Scientist: The target is a GntR family transcriptional regulator from Alphaproteobacteria, possibly one domain of it. The structures and the outcomes we discuss are all computed, with effects judged from scored interface models, not from experiments.
Target sequence: MAQSGKTTKAEVLDHLRHAILTQALAPGADLDEATLSEQWQMSRTPLRDVLRQLAGEGYVEIRENRGARVAEMSHTTLRDFFWQHQ
Starting binder, 92 residues: SPPFSKSTAKELSSALSDEYGPLDRKQEYFEEELKKDPGSEKYKKIIALAKEAKRRIQHMKDNVNTAPSDEIMADLKKLLEVLDELQEVIAQ

Backbone model:
Amino acid sequence: MAQSGKTTKAEVLDHLRHAILTQALAPGADLDEATLSEQWQMSRTPLRDVLRQLAGEGYVEIRENRGARVAEMSHTTLRDFFWQHQ
Amino acid sequence: SPPFSKSTAKELSSALSDEYGPLDRKQEYFEEELKKDPGSEKYKKIIALAKEAKRRIQHMKDNVNTAPSDEIMADLKKLLEVLDELQEVIAQ
């Protein structure tokens, strides 16, 4: 990416949606703000807006005082049900 | 076998509903990606599997209160197999 300015929120949103949907970022993976801030050269405020938007869309889970993580695949609830009643 | 109890049926129906949204988002995302790469057999397969999973979920939800529990369990096994295949194809 040619860097004449800071990365936009829209660019980071698109990239993270793609990574999550394709499982390049695995379900349950930690999304560390410091790592993402460095990777995208984006300060904390716009980055938190990105994470909040992804959480509202169901892509991530915001963890109080622990940052964000990629939302878990919900198969485990169905699989547990199957084993319980089999 | 008899149908599940009302509480057990509600538990399963809720779990099925939780799967539907993510499947719908995957279908929509890969339908858009397919427009950009119309020959992608991978994207076509992902879309087909997501649609199949959604159909199976809706069918199970429609019948969970009235169908024999062993029929619902067989349907759930098939749904889990579709979901496993979907995850595998995405990861390829």
């Amino acid at each position: 990416m040619a860097q004449s300015g800071k990365t936009t929120k829209a660019e980071v949103l698109d990239h993270l949606r793609h990574a999550i949907l394709t499982q390049a970022l695995a379900p349950g993976a930690d999304l560390d703000e410091a790592t993402l801030s460095e990777q995208w050269q984006m300060s904390r405020t716009p980055l938190r807006d990105v994470l909040r938007q992804l959480a509202g869309e169901g892509y991530v889970e915001i963890r109080e005082n622990r940052g964000a993580r990629v939302a878990e695949m919900s198969h485990t609830t169905l699989r547990d049900f199957f084993w319980q009643h089999q | 076998s008899p149908p599940f109890s009302k509480s057990t049926a509600k538990e399963l129906s809720s779990a099925l509903s939780d799967e539907y949204g993510p499947l719908d988002r995957k279908q929509e995302y890969f339908e858009e990606e397919l427009k950009k790469d119309p020959g992608s057999e991978k994207y076509k397969k992902i879309i087909a599997l997501a649609k199949e999973a959604k159909r199976r979920i809706q069918h199970m939800k429609d019948n969970v209160n009235t169908a024999p529990s062993d029929e619902i369990m067989a349907d759930l096994k098939k749904l889990l197999e579709v979901l496993d295949e979907l995850q595998e194809v995405i990861a390829q």
What happens to binding in the K26R, I90L variant? On the binder's first helix, Lys26 makes only light contact with target Leu21 and Met73. On its third helix, Ile90 touches target Thr22 and Gln23.

Colleague: It likely stays put, so the starting design remains the best so far. Arg26 makes fuller contact with Leu21 and Met73, while Leu90 keeps Gln23 and swaps Thr22 for Met73. These are like-for-like changes, positive for positive and greasy for greasy, which probably explains the small effect.

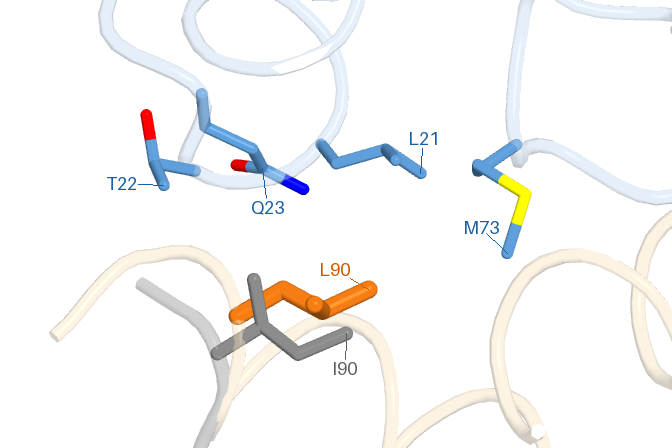
Close-up of I90L with target Leu21, Thr22, Gln23 and Met73; the old side chain is gray, the new one orange and the target blue. Dashes in these pictures mark polar contacts in a single prediction; the discussion ignores those that don't recur across predictions.

Scientist: Suppose R25N and L80I were present. Would this binder become a poorer binder of the target? Arg25, on helix 1, hydrogen-bonds to the backbone of target Glu57. Leu80, on helix 3, lies against target Leu78, Arg79 and Phe82.

Colleague: No, it is predicted to be about as good as before, and the best design so far is unchanged. Asn25 loses the hydrogen bond and only grazes Leu21, Glu57 and Tyr59. Ile80 keeps all three of Leu80's contacts, as might be expected from a side chain of the same size and greasiness.

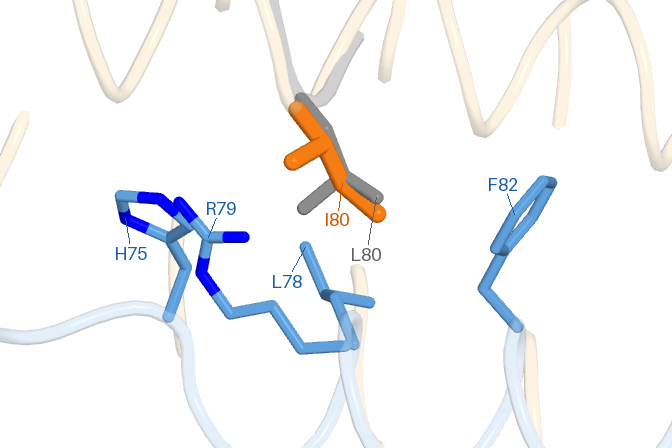
Close-up of L80I with target His75, Leu78, Arg79 and Phe82.

Scientist: Is the M73T, L80E variant going to bind the target worse? The binder's Met73 sits on helix 3 against target Phe81, Phe82, His85 and Gln86, and Leu80 is as before.

Colleague: Yes, far worse by prediction, so neither change is kept. The model no longer places the complex reliably, and no new contacts can be read from it. A likely reason is that Glu80 would put a charge where a greasy side chain met Leu78 and Phe82. The shorter Thr73 may share the blame, since the two changes came together.

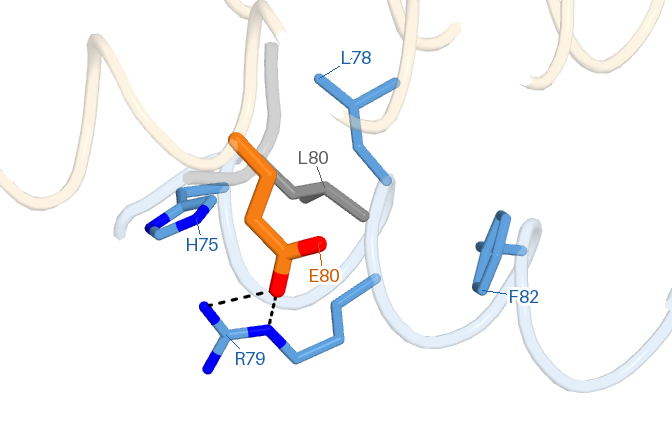
Close-up of L80E with target His75, Leu78, Arg79 and Phe82.

Scientist: I'm tempted to drop E11K, L76G, K77R and L80F, taken together, from the panel. Would that mean missing a better binder? Glu11, on helix 1, touches target Phe81. On helix 3, Leu76 meets Leu78, Phe81 and Phe82, Lys77 meets Phe82, and Leu80 is as before.

Colleague: No, drop it; binding is expected to decline, and the best design so far stands. Again the predicted pose is too uncertain to give contacts. Gly76 has no side chain to offer Leu78 and the two phenylalanines, which may be part of the problem, but four changes at once can't be untangled.

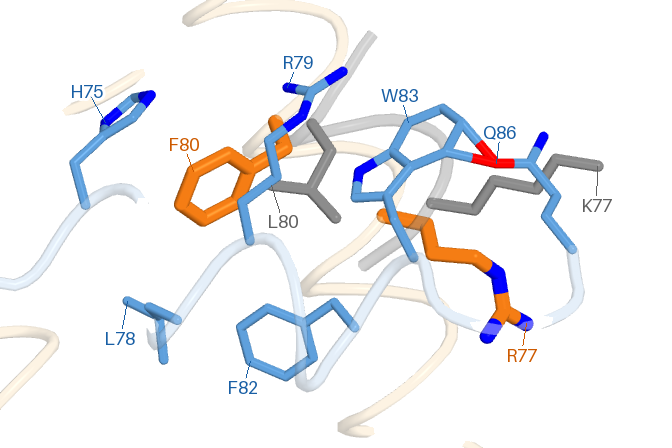
Close-up of L80F and K77R with target His75, Leu78, Arg79, Phe82, Trp83 and Gln86.

Scientist: After P22E and Y29V, how well does this binder bind? Both are on helix 1. Pro22 has no steady contact with the target, while Tyr29 hydrogen-bonds to target His18 and lies against His18 and Leu21.

Colleague: Probably better than before, and both changes carry forward as the new best design. Val29 still touches His18 but loses the hydrogen bond. Binder Glu33 now makes one to His18 instead, which may offset that loss. Glu22 lightly touches Leu21, Tyr59 and Ser74, Lys26 reaches Leu21 more fully, and Arg25 switches its hydrogen bond from Glu57 to Tyr59. Which change matters more is unknown.

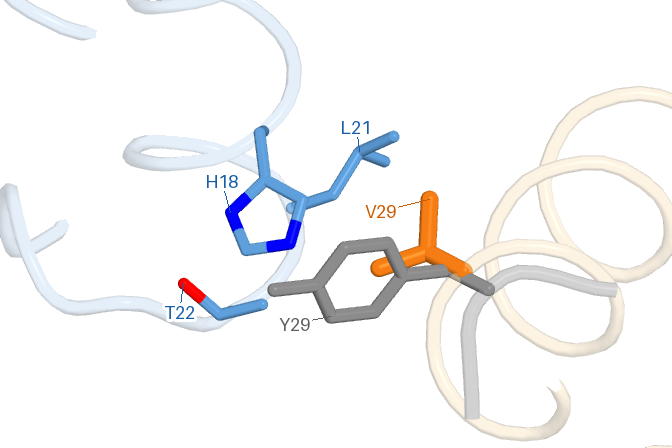
Close-up of Y29V with target His18, Leu21 and Thr22, the old binder laid onto the new pose.

Scientist: Verdict on D84S with I90F? Asp84, on helix 3, forms a salt bridge with target Arg79 and a hydrogen bond to His75. Ile90 touches Thr22 and Gln23.

Colleague: Detrimental, according to the prediction, so the best design so far holds. Phe90 touches the same two residues as Ile90, but Ser84 has no steady contact. New hydrogen bonds from Glu19 to Ser74 and the His75 backbone, and from Glu22 to Ser74, don't rescue it. Losing the negative charge that met Arg79 is the likelier cause, though Phe90 isn't cleared.

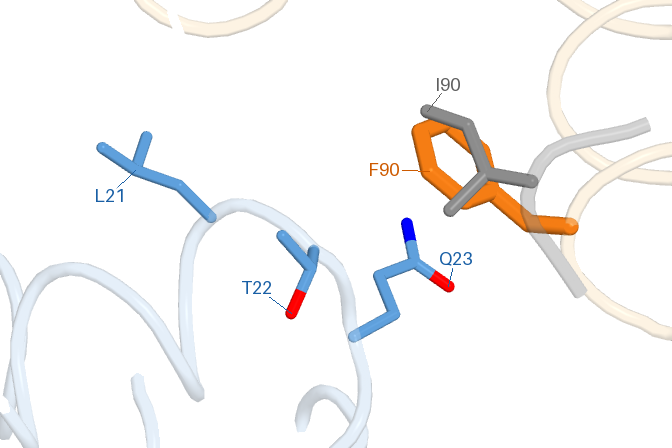
Close-up of I90F with target Leu21, Thr22 and Gln23.

Scientist: What happens to binding in the F4Y, E11S variant? Phe4, in the loop before helix 1, rests on target Phe81 and His85, and Glu11 touches Phe81.

Colleague: It likely stays put, and the best design so far is kept. Tyr4 holds both contacts, presumably because it keeps the aromatic ring. Ser11 loses steady contact with the target, at no clear predicted cost.

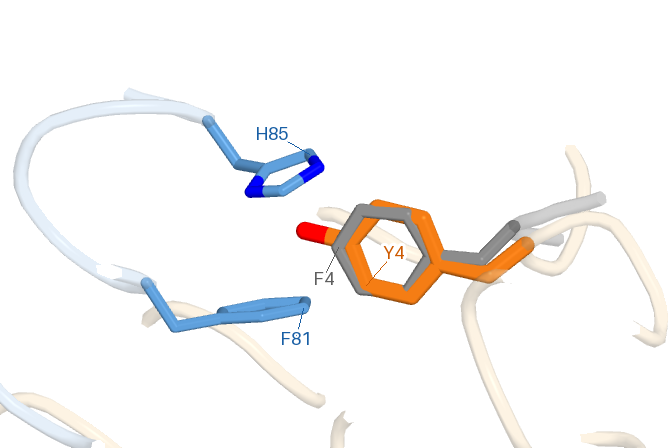
Close-up of F4Y with target Phe81 and His85.

Scientist: Suppose K26R and I90L were present, this time on the design with Glu22 and Val29. Would this binder become a poorer binder of the target? Lys26 now lies against Leu21, and Ile90 still touches Thr22 and Gln23.

Colleague: No, a better one by prediction, and the pair carries forward into a new best design. Arg26 keeps Leu21 and adds a hydrogen bond to its backbone, a plausible source of the gain. Leu90 keeps only Gln23. Glu19 now hydrogen-bonds to Ser74 and the His75 backbone, and Glu22 to the Ser74 backbone, while Asp84 loses its hydrogen bond to His75. The same pair made little difference in the starting design, so its value seems to depend on the surroundings.

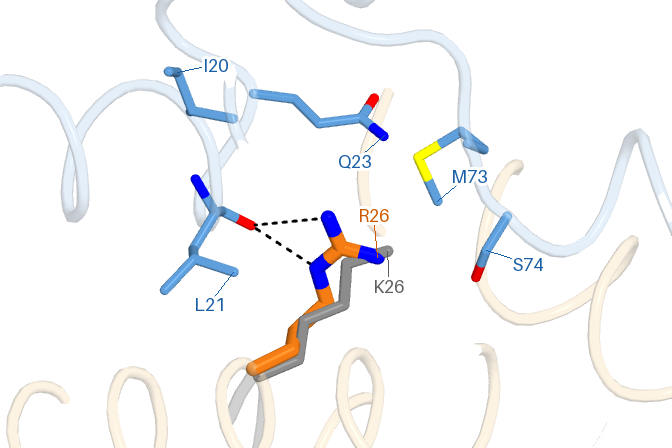
Close-up of K26R with target Ile20, Leu21, Gln23, Met73 and Ser74.

Scientist: Is the M73G, L76Y variant going to bind the target worse? Binder Met73 touches Phe81, Phe82, His85 and Gln86, and Leu76 touches Leu78, Phe81 and Phe82.

Colleague: Yes, far worse by prediction, and the best design so far is untouched. Gly73 only grazes Phe82. Tyr76 keeps Leu78 and Phe82, loses Phe81, and gains contact with Arg79 plus a hydrogen bond to its backbone. Binder Leu12, Met60 and Ile72 shift onto Phe82, but that evidently isn't enough. Glycine's missing side chain probably leaves a gap beside the phenylalanines, though Tyr76 could contribute.

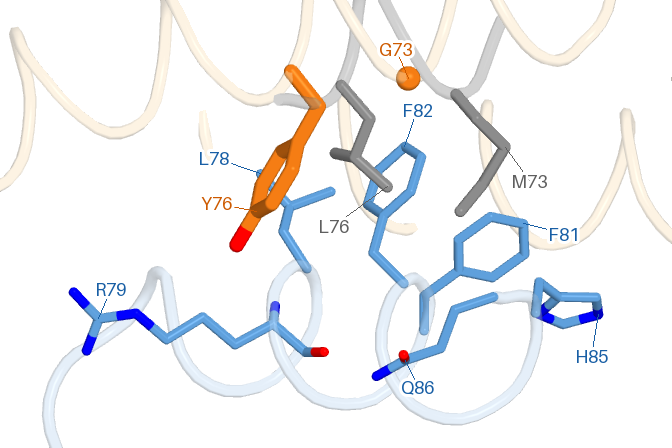
Close-up of L76Y and M73G with target Leu78, Arg79, Phe81, Phe82, His85 and Gln86.

Scientist: I'm tempted to drop E33Q with L76F from the panel. Would that mean missing a better binder? Glu33, near the end of helix 1, hydrogen-bonds to target His18, and Leu76 is as before.

Colleague: No, drop it; binding is predicted to decline, and the best design so far remains. Gln33 loses the hydrogen bond and only lightly touches His18 and Thr22. Phe76 reaches the same three residues as Leu76, yet binder Phe4 and Met73 both lose Phe81. The bulkier ring may be crowding its neighbours, but the lost Glu33 bond could matter as much.

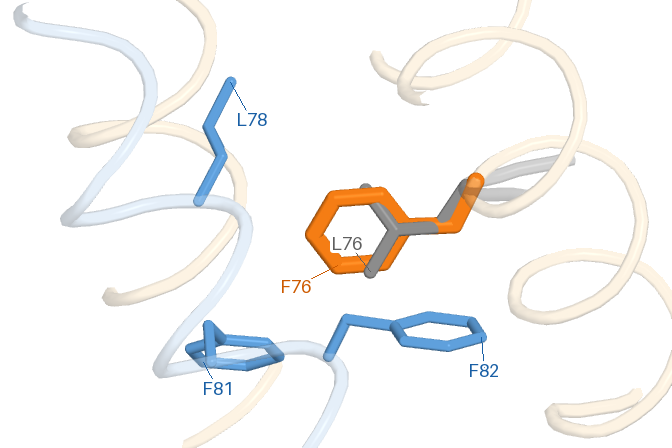
Close-up of L76F with target Leu78, Phe81 and Phe82.

Scientist: After F30Y and D84S, how well does this binder bind? Phe30, on helix 1, touches target Thr22, and Asp84 holds its salt bridge with Arg79.

Colleague: Probably less well than before, so neither change is kept. Tyr30 still touches Thr22, while Ser84 has no steady contact. Gln87 picks up His75, without making up the difference. This is the second poorer round containing D84S, which makes the lost charge pair with Arg79 the likelier cause.

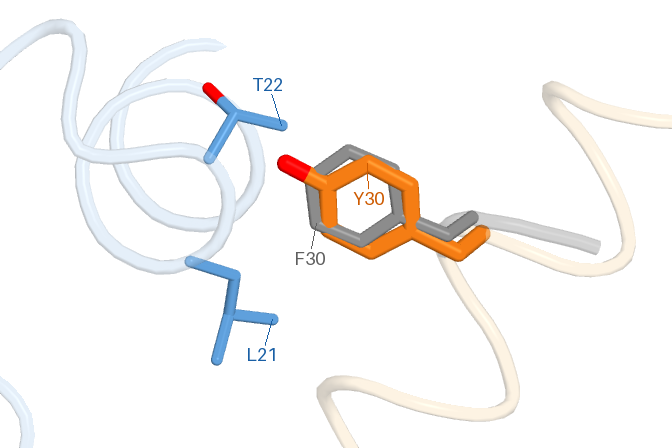
Close-up of F30Y with target Leu21 and Thr22.

Scientist: Verdict on F4W, E11F, V29I and L76M together? Phe4 touches Phe81 and His85, Glu11 touches Phe81, Val29 touches Leu21, and Leu76 touches Leu78, Phe81 and Phe82.

Colleague: Detrimental, by prediction, and the best design so far stays. Three of the new side chains hold or extend their contacts: Trp4 keeps both, Phe11 adds Thr77, and Ile29 adds His18. Met76, however, loses Phe81, as does binder Met73, while Ala15 loses Leu78. The added bulk may be pushing neighbours aside, but no single change can be blamed.

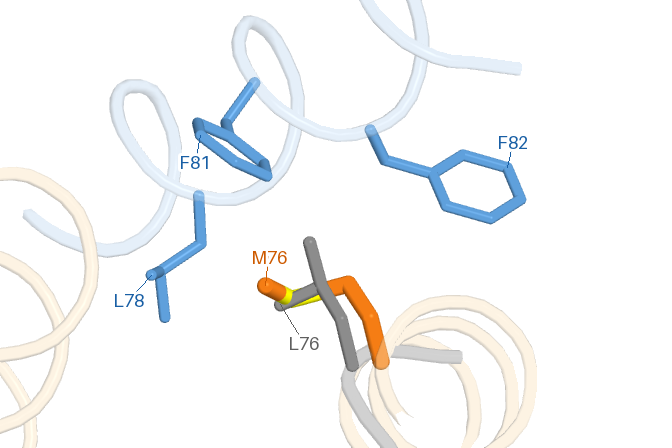
Close-up of L76M with target Leu78, Phe81 and Phe82.

Scientist: What happens to binding in the R25A, E28K, K44Q, L83I variant? Arg25 touches Leu21 and hydrogen-bonds to Tyr59. Glu28, on helix 1, and Lys44, on helix 2, have no steady contact. Leu83, on helix 3, touches His75.

Colleague: It likely goes up, and all four changes carry forward into a new best design. Yet Ala25 keeps only Leu21, Lys28 and Gln44 still touch nothing steadily, and Ile83 stays on His75. Leu80 even loses Leu78. The contacts don't explain the gain, and the round can't say which change brings it.

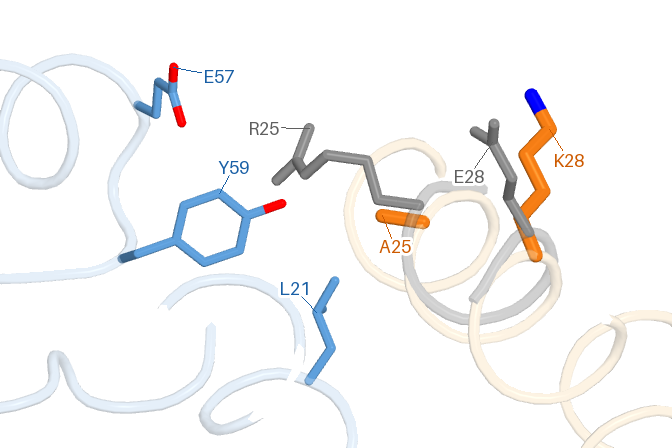
Close-up of R25A and E28K with target Leu21, Glu57 and Tyr59.

Scientist: Suppose E19V and I83L were present. Would this binder become a poorer binder of the target? Glu19, on helix 1, hydrogen-bonds to Ser74 and the His75 backbone and lies against His75 and Leu78. Ile83 touches His75.

Colleague: No, about as good as before by prediction, so the best design so far keeps Glu19 and Ile83. Val19 gives up the hydrogen bonds but touches Ser74, His75 and Leu78, and its greasy contact may offset the loss. Leu83 stays on His75.

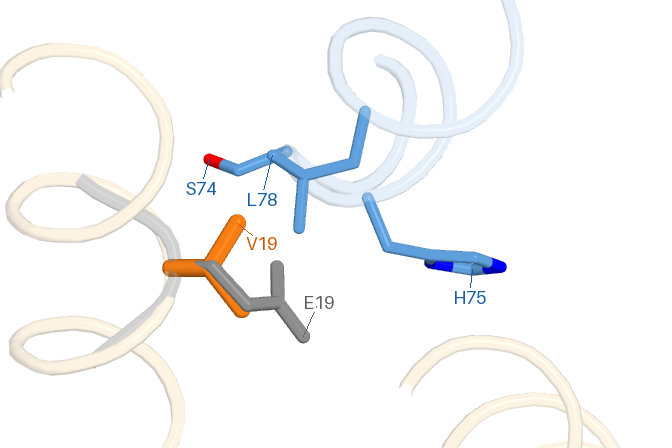
Close-up of E19V with target Ser74, His75 and Leu78.

Scientist: Is the E11W, E19T variant going to bind the target worse? Glu11 touches Phe81, and Glu19 is as before.

Colleague: No, about equally, as far as the prediction goes, and the best design so far is unchanged. Trp11 touches Thr77 as well as Phe81. Thr19 hydrogen-bonds to Ser74 through both its side chain and its backbone and keeps Leu78, but loses His75. Thr19's polar group probably replaces part of what Glu19 did.

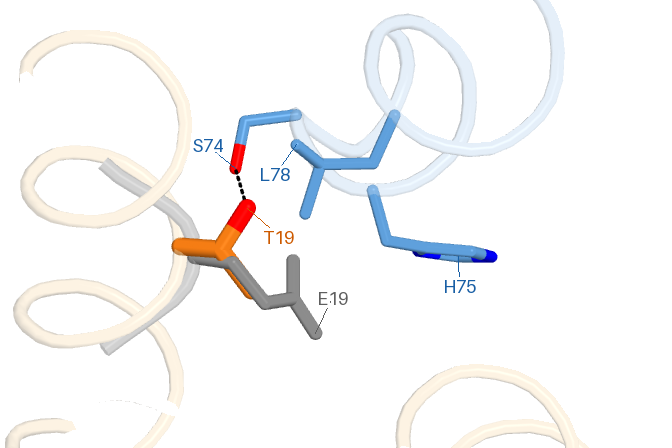
Close-up of E19T with target Ser74, His75 and Leu78.

Scientist: I'm tempted to drop F30V with L80A from the panel. Would that mean missing a better binder? Phe30 touches Thr22, and Leu80 touches Arg79 and Phe82.

Colleague: No, drop it; binding is predicted to fall a long way, and the best design so far stands. Val30 barely reaches Thr22 and Ala80 has no steady contact. Asp84 also loses its salt bridge with Arg79, and binder Met73 loses Phe81. Both new side chains are smaller, so lost greasy surface is the likely reason, with the shares unknown.

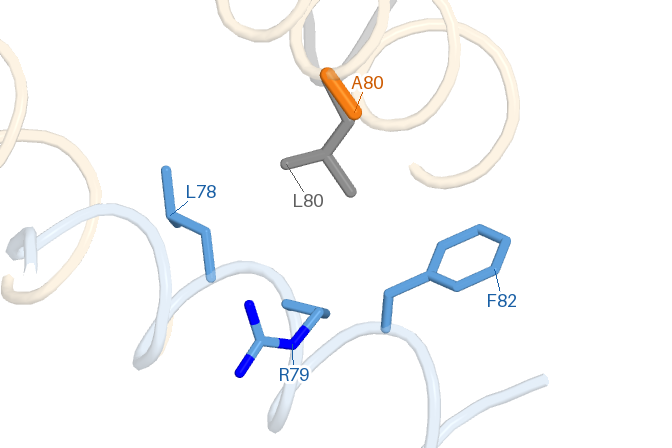
Close-up of L80A with target Leu78, Arg79 and Phe82.

Scientist: Which design comes out on top?

Colleague: The one with P22E, Y29V, K26R, I90L, R25A, E28K, K44Q and L83I. It is predicted to bind far better than the start, with a confidently modelled interface.
Final binder: SPPFSKSTAKELSSALSDEYGELDARQKVFEEELKKDPGSEKYQKIIALAKEAKRRIQHMKDNVNTAPSDEIMADLKKLLEVIDELQEVLAQ

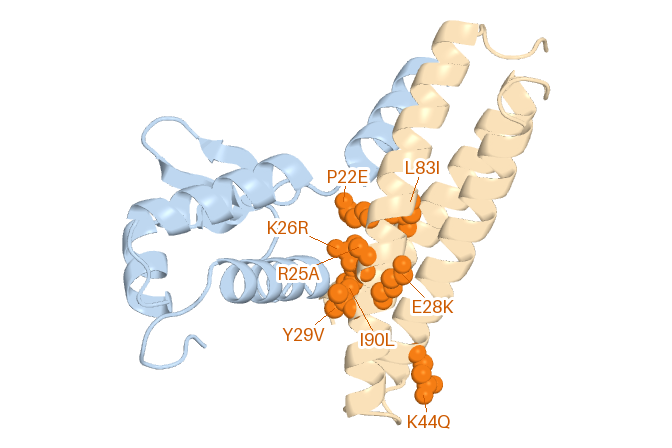
The whole final complex, target pale blue and binder pale orange, with the side chains that differ from the start as orange spheres.

Scientist: So what does this target want from a binder?

Colleague: The predictions favor a greasy face on helix 3 against target Leu78, Phe81 and Phe82. Position 73 keeps Met; Thr and Gly both appear in far poorer rounds. Position 76 keeps Leu, since Gly, Tyr, Phe and Met all came with declines. Position 80 accepts Leu or Ile, while Glu, Phe and Ala came with losses. None of these was tested alone, so the lesson is strong for the patch and weaker for each residue.

Charge matters beside it. Asp84 opposite Arg79 looks worth keeping, and Glu33 beside His18 probably is too. On helix 1, Val29 and Arg26 near Leu21 belong to improved rounds, as does Glu22 near Ser74.

Other positions look more forgiving. Position 4 takes Phe or Tyr, 83 takes Leu or Ile, and 19 takes Glu, Val or Thr. Position 11 tolerates Ser or Trp. Position 90 suits Ile or Leu, with Phe doubtful.

What to avoid, then, is charge or lost bulk in the greasy patch, extra bulk at position 76, and removal of Asp84's charge.